A binder for this site has to cover a patch of mixed chemistry. The target, 2-amino-4-hydroxy-6-hydroxymethyldihydropteridine diphosphokinase from an Anaerolineae bacterium, presents helices and loops in which nonpolar side chains lie beside charges and exposed backbone. The problem is to bury the nonpolar surface without leaving polar groups stripped of water and short of partners. The structures and outcomes described here are all predicted by computation, and none has been checked at the bench.

Target sequence: MPHVYLSLGSNHNAAANLRAGVRLIGAIADVRAASTVYESPPVGGAEGAPYLNAALLIDTDLSREALKAQLVQIEDACGRIRRDAAGRKSSVVSLDLDIIVYDADPPHVDLARYAHVAVPLAEIAPDLTPPGESKPLRIVAQRFANSSLIPRDDIDLLLPPPLTS

Starting binder, a minibinder of 82 residues: GAEEFARAMLAEFERIVETSPDLDALRAGLASSQIEVYTAVERNPEYRDAVIAGLREALREYAGNAEVNRQVGRLLRQVEAV

Predicted complex (target, then binder):
Amino acid sequence: MPHVYLSLGSNHNAAANLRAGVRLIGAIADVRAASTVYESPPVGGAEGAPYLNAALLIDTDLSREALKAQLVQIEDACGRIRRDAAGRKSSVVSLDLDIIVYDADPPHVDLARYAHVAVPLAEIAPDLTPPGESKPLRIVAQRFANSSLIPRDDIDLLLPPPLTS
Amino acid sequence: GAEEFARAMLAEFERIVETSPDLDALRAGLASSQIEVYTAVERNPEYRDAVIAGLREALREYAGNAEVNRQVGRLLRQVEAV
Repeated sequence: MPHVYLSLGSNHNAAANLRAGVRLIGAIADVRAASTVYESPPVGGAEGAPYLNAALLIDTDLSREALKAQLVQIEDACGRIRRDAAGRKSSVVSLDLDIIVYDADPPHVDLARYAHVAVPLAEIAPDLTPPGESKPLRIVAQRFANSSLIPRDDIDLLLPPPLTS
Repeated sequence: GAEEFARAMLAEFERIVETSPDLDALRAGLASSQIEVYTAVERNPEYRDAVIAGLREALREYAGNAEVNRQVGRLLRQVEAV
């Protein structure tokens, strides 16, 4: 059964959308681990809300292509709007789900490029060697020690949502 | 209502099983349907019990199909947690 590492992100109702994303993923795959949730500054200046980012380990028999299609369906179920009326990329990202490692395939190039990808993933895949690196992710991620990422230990992606009454 | 939704879910599972040309198509079709069912139950909690009953019926109906049973069993556990 393929082992798959995902990167998750949101800047709109972010805790709720990350939790909803993980529950929907759990309907189609076995969720094995989740990283700490990290908060980062808004992309593109002060106009957006802060991002929340995390990494997820899943087991699935879906092919890479089928899994990608299902992740797009999950993003859409969480209200993802990809382009505004003028055709520009939306600055509001309700949920963004990316495959970083599919089984034994080479990791995605973004793994070592961004703190918000590398830092969460290093928690659950410390021995992974990123593309273009000779050292494991637990070492490579240390280059982001001075990043603006803030751990959000108050957010647990594997807990059920609060009860409403 | 909830009974109609659950019957539609079971009919969709049957269609996917009957029309999928291979195991990859079966897996992809079931995954797409599972996302739709879970989303519907999360948005309409009154569907939960009928969907659970339907999923248990599907486990019995497809007892001889290991892939269908694995996928339906996963969805049942997720819906039971709603």

The binder meets the target through its helices 2 and 4. On helix 2, A31 and I35 lie against the target's I28 and Q70, while S32 hydrogen-bonds to the target's Q70 and Q73. On helix 4, R70 and R74 form salt bridges with the target's D61 and D30, respectively. Each trial makes one or more replacements in the parent, the best binder so far, and is compared with it.

## Trial 1: position 38

Y38->D ranks far worse than the parent. The binder's tyrosine, on helix 2, lies across the target's R23, L24 and A27 and hydrogen-bonds to R23. With aspartate, no reliable complex is predicted. Pairing an acid with R23 might look attractive, but this short side chain probably leaves the nonpolar surface uncovered and puts a charge beside it.

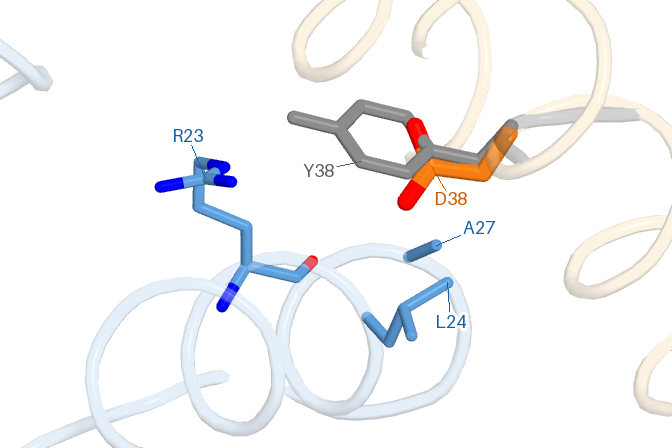
Y38->D, overlaid on the parent's pose near the target's R23, L24 and A27, with the old side chain gray, the new one orange and target residues blue. Each close-up shows one of several predicted models, with close polar atoms joined by dashes; the description keeps to bonds found in a majority of the models.

## Trial 2: position 39

T39->I is superior by the score. Threonine at this helix 2 position only grazes the target's L24 and A77, whereas isoleucine rests against both. It keeps threonine's branched shape but trades the hydroxyl for a longer hydrocarbon arm, which plausibly fills a nonpolar gap. This variant becomes the parent.

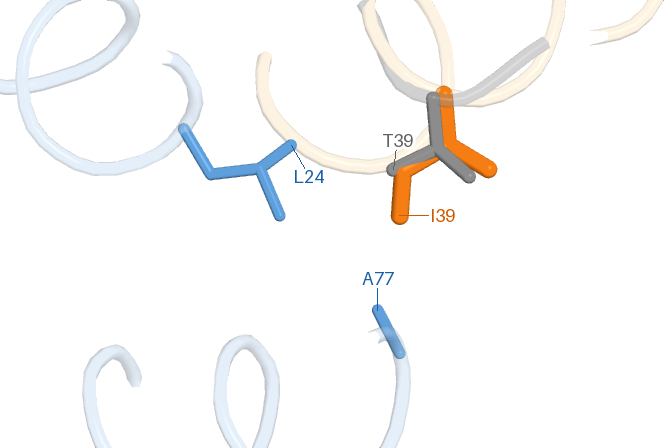
T39->I beside the target's L24 and A77.

## Trial 3: positions 31, 38, 43 and 78

The combination A31->T + Y38->Q + R43->Y + Q78->Y ranks far worse. In the parent, the binder's A31 sits against the target's I28, L62 and Q70, and Y38 covers the target's R23, L24 and A27. The binder's R43 and Q78 hydrogen-bond to the backbone of the target's A77 and G26, respectively. The variant has no dependable binding pose, and the blame cannot be divided among its replacements.

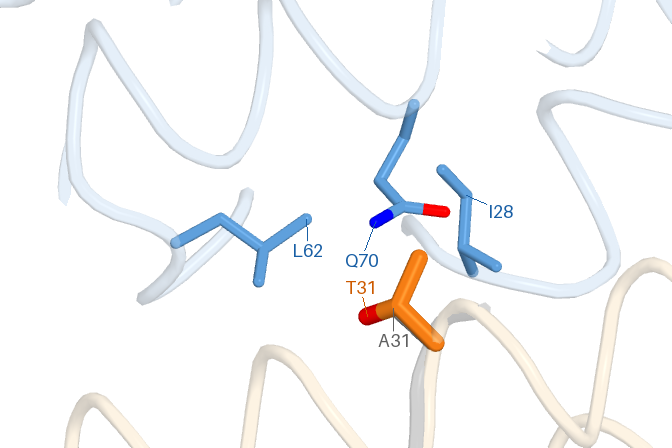
A31->T, superimposed on the parent's pose, with the target's I28, L62 and Q70.

## Trial 4: position 78

On its own, Q78->Y is far inferior by the score. The helix 4 tyrosine still touches the target's G26 and A27 and also reaches L159, but glutamine's hydrogen bond to the G26 backbone is gone. On helix 2, the binder's I39 loses its packing against the target's A77. In this parent, the bulky ring may be accommodated at the expense of the fit elsewhere.

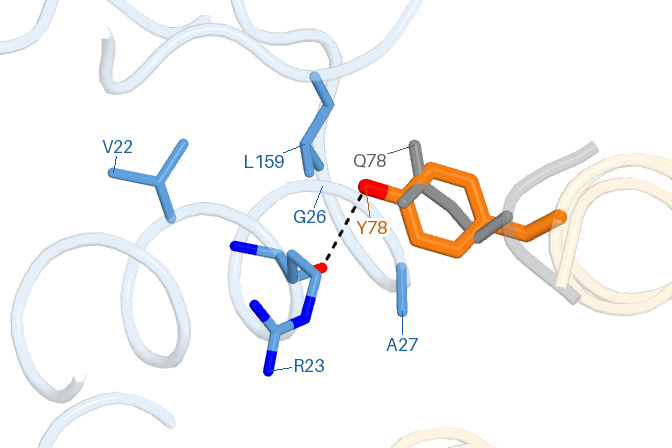
Q78->Y among the target's R23, G26, A27 and L159.

## Trial 5: position 31

With A31->S, the binder ranks worse. Serine keeps alanine's contacts with the target's I28, L62 and Q70 and adds a hydrogen bond to Q70. The binder's E36 also gains one to the target's Q73. The contacts alone do not explain the decline, though a hydroxyl beside isoleucine and leucine may cost more to remove from water than its new bond repays.

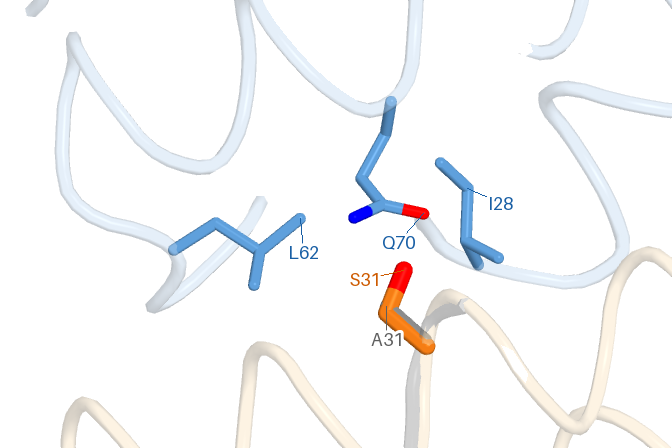
A31->S next to the target's I28, L62 and Q70.

## Trial 6: position 70

R70->Y ranks about level with the parent. The binder's arginine touches the target's M1 and forms a salt bridge with D61. Tyrosine keeps the M1 contact and hydrogen-bonds to the target's D30 instead. One polar interaction seems to stand in for the other, and the parent keeps its arginine.

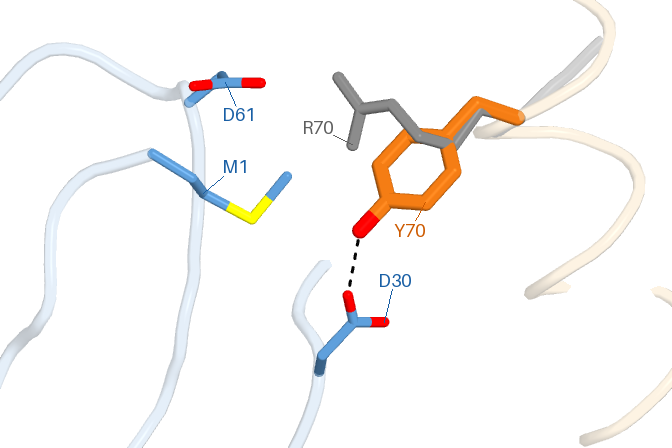
R70->Y with the target's M1, D30 and D61.

## Trial 7: position 38

Y38->L ranks better. Where tyrosine spreads over the target's R23, L24 and A27, leucine contacts only L24. Elsewhere, the binder's Q34 gains a hydrogen bond to the backbone of the target's A27, and E36 gains one to the target's Q73. A compact nonpolar side chain may let helix 2 settle more comfortably. Aspartate is also smaller than tyrosine, so trial 1 suggests that shrinking alone is not enough. L38 is carried forward with I39.

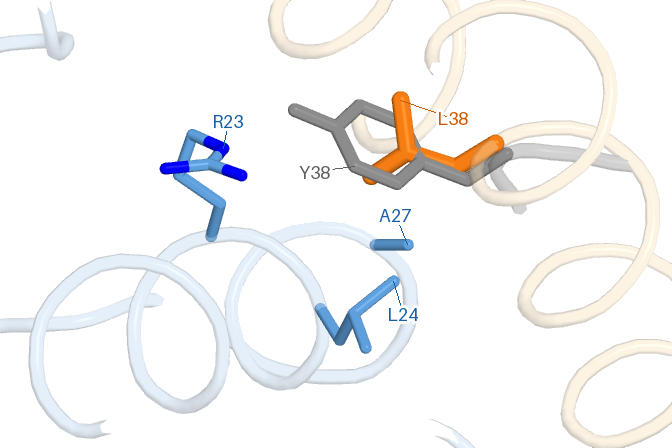
Y38->L facing the target's R23, L24 and A27.

## Trial 8: positions 35, 42, 43 and 74

Together, I35->D + E42->F + R43->M + R74->V are far inferior by the score, and no credible pose emerges. The parent's I35 nestles among the target's I28, Q70, Q73 and I74, an unpromising place for a charge. The binder also gives up the salt bridges from E42 to the target's R23 and from R74 to the target's D30, while its R43 has only a glancing contact to lose. Several causes are plausible, and none is isolated.

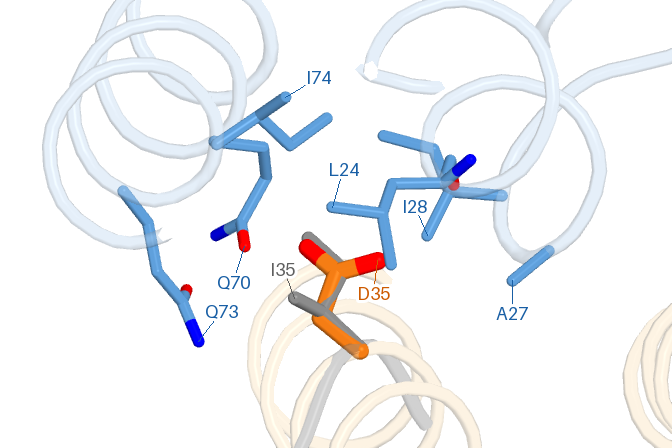
I35->D, placed on the parent's pose, with the target's I28, Q70, Q73 and I74.

## Trial 9: position 78

In the parent that carries L38, Q78->Y ranks worse. Glutamine here lies against the target's G26 and A27, and tyrosine extends that contact to R23. However, the binder's Q34 loses its hydrogen bond to the backbone of the target's A27. As in trial 4, the ring gains surface while a helix 2 contact disappears, which may account for the result.

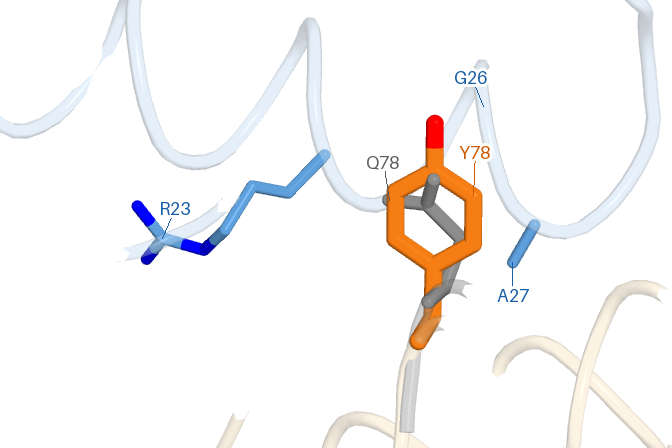
Q78->Y alongside the target's R23, G26 and A27.

## Trial 10: positions 3, 31, 38 and 39

The variant E3->R + A31->S + L38->Y + I39->T ranks far worse. Position 3, on helix 1, has no lasting contact with the target either way, and S31 keeps alanine's neighbors. Y38 again spans the target's R23, L24 and A27, while T39 loosens the contact with L24 and A77. The binder's A28 gains a backbone hydrogen bond to the target's Q70, but E36 loses its bond to the target's Q73. Undoing both earlier gains and adding the serine of trial 5 fits the outcome, although the individual shares are unknown.

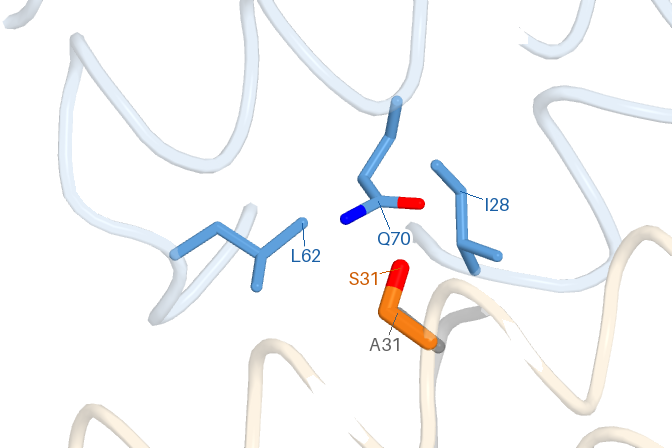
A31->S set against the target's I28, L62 and Q70.

## Trial 11: positions 32, 42, 45 and 70

By the score, S32->E + E42->L + P45->F + R70->M is far inferior. The parent's S32 bonds to the target's Q70 and Q73 through its backbone, and to Q73 through its hydroxyl as well, so a long, charged glutamate may not fit. The binder's salt bridges from E42 to the target's R23 and from R70 to the target's D61 are also removed. P45, on helix 3, has no regular target contact. The variant cannot be placed on the target with confidence, and no one replacement can be held responsible.

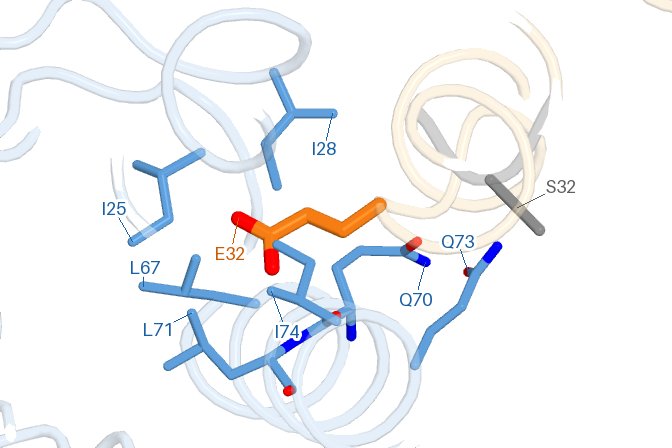
S32->E, overlaid on the parent's pose, near the target's I28, Q70, Q73 and I74.

## Trial 12: positions 34, 36, 73 and 78

Q34->F + E36->K + G73->S + Q78->Y ranks better. The binder's F34 and K36 give up the hydrogen bonds to the target's A27 backbone and Q73, keeping only light contact. The binder's position 73, on helix 4, stays clear of the target, though serine generally suits a helix better than glycine. Y78 now lies against the target's R23, G26 and P160, and proline offers a good surface for an aromatic ring.

Since Q78->Y alone ranks worse in this same parent, its companions matter. They may help the ring reach the target's P160 or contribute in their own right. All four replacements pass into the new parent.

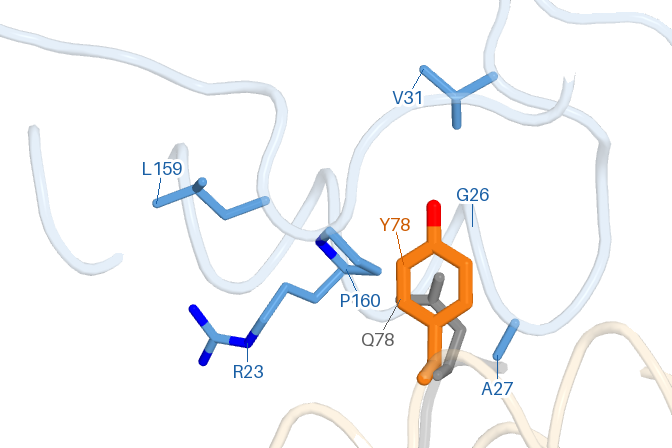
Q78->Y with the target's R23, G26, A27 and P160.

## Trial 13: position 78

Y78->H is inferior by the score. Histidine touches the target's G26 and hydrogen-bonds to its backbone, but loses tyrosine's contacts with R23 and P160. In this setting, the reach of the larger ring appears to be worth more than the hydrogen bond, so tyrosine stays.

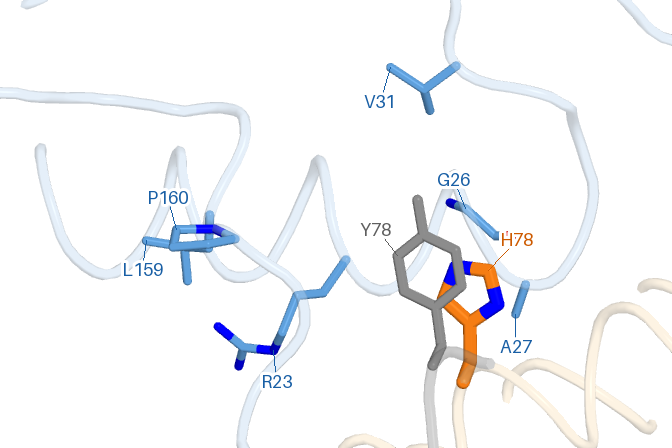
Y78->H near the target's R23, G26 and P160.

## Trial 14: positions 27, 36, 38 and 74

With R27->E + K36->Q + L38->H + R74->K, the design ranks far worse and has no trustworthy pose. The binder's R27 pairs with the target's D61, which glutamate would be expected to repel. Histidine brings polarity to the contact with the target's L24, while the binder's K36 has little contact to lose. The binder's R74 runs along the target's G26 to A29, bonding to the I28 backbone and pairing with D30. Lysine keeps the charge but lacks arginine's broad hydrogen-bonding head. These possible causes cannot be separated.

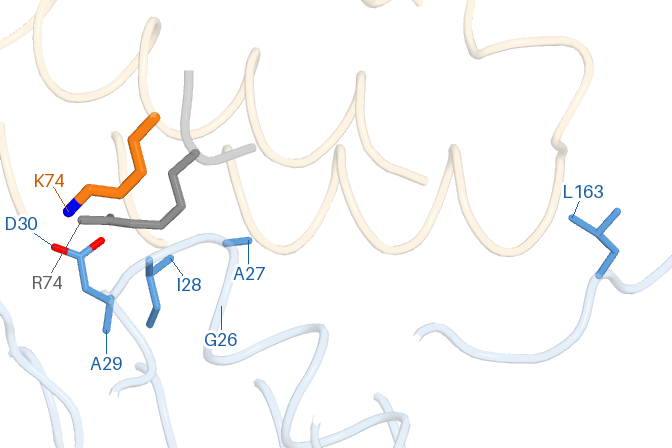
R74->K, superimposed on the parent's pose, along the target's G26, A27, I28, A29 and D30.

## Trial 15: position 70

R70->Y leaves the ranking essentially unchanged. The salt bridge to the target's D61 gives way to packing and a hydrogen bond with D30, and the binder's R74 loses touch with the target's A27. As in trial 6, the exchange seems to balance out, and arginine is retained.

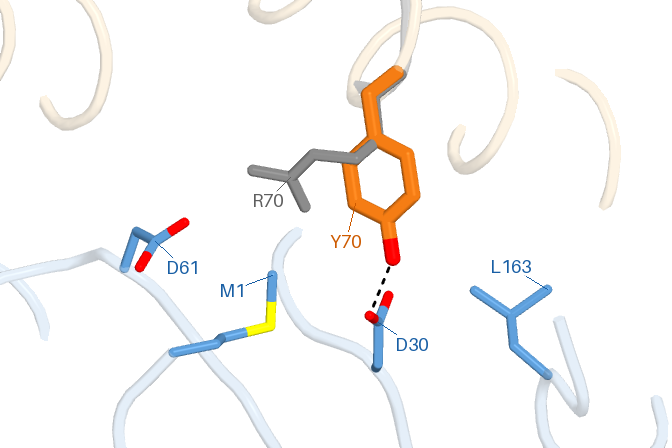
R70->Y amid the target's M1, D30, D61 and L163.

## The resulting binder

The best design is the one from trial 12: GAEEFARAMLAEFERIVETSPDLDALRAGLASSFIKVLIAVERNPEYRDAVIAGLREALREYAGNAEVNRQVSRLLRYVEAV

It carries Q34->F + E36->K + Y38->L + T39->I + G73->S + Q78->Y, ranks far better than the starting binder and has a confidently predicted interface. Its unchanged R77 also engages the target's tail, hydrogen-bonding to the P161 backbone and resting against L163.

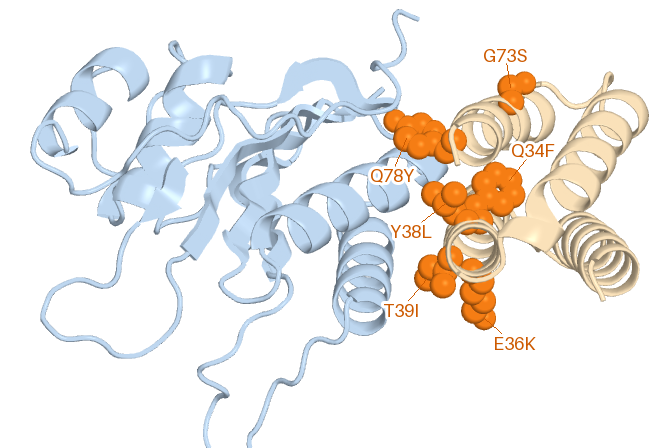
The whole final complex, with the target pale blue, the binder pale orange and the side chains that differ from the start as orange spheres.

## What this target wants

The predictions favor a nonpolar face on binder helix 2. The clearest evidence is for leucine at 38 and isoleucine at 39, covering the target's L24 and A77, and for alanine over serine at 31. The binder's I35 continues this face against the target's I28 and I74, with the small S32 bonding to the target's Q70 and Q73.

Around that face, the modelled interface pairs the binder's R27 with the target's D61, E42 with the target's R23, and R74 with the target's D30. Keeping these residues is prudent, although they, like S32 and I35, are only ever replaced in groups. Binder position 70 accepts arginine or tyrosine. At 78, tyrosine is favored over histidine when accompanied by F34, K36 and S73, but ranks worse than glutamine when introduced alone.

The predictions argue against putting charges or small polar groups on the nonpolar face, and against stripping several salt bridges at once. They also discourage adding a hydrogen bond or a larger ring without checking the fit of the whole interface.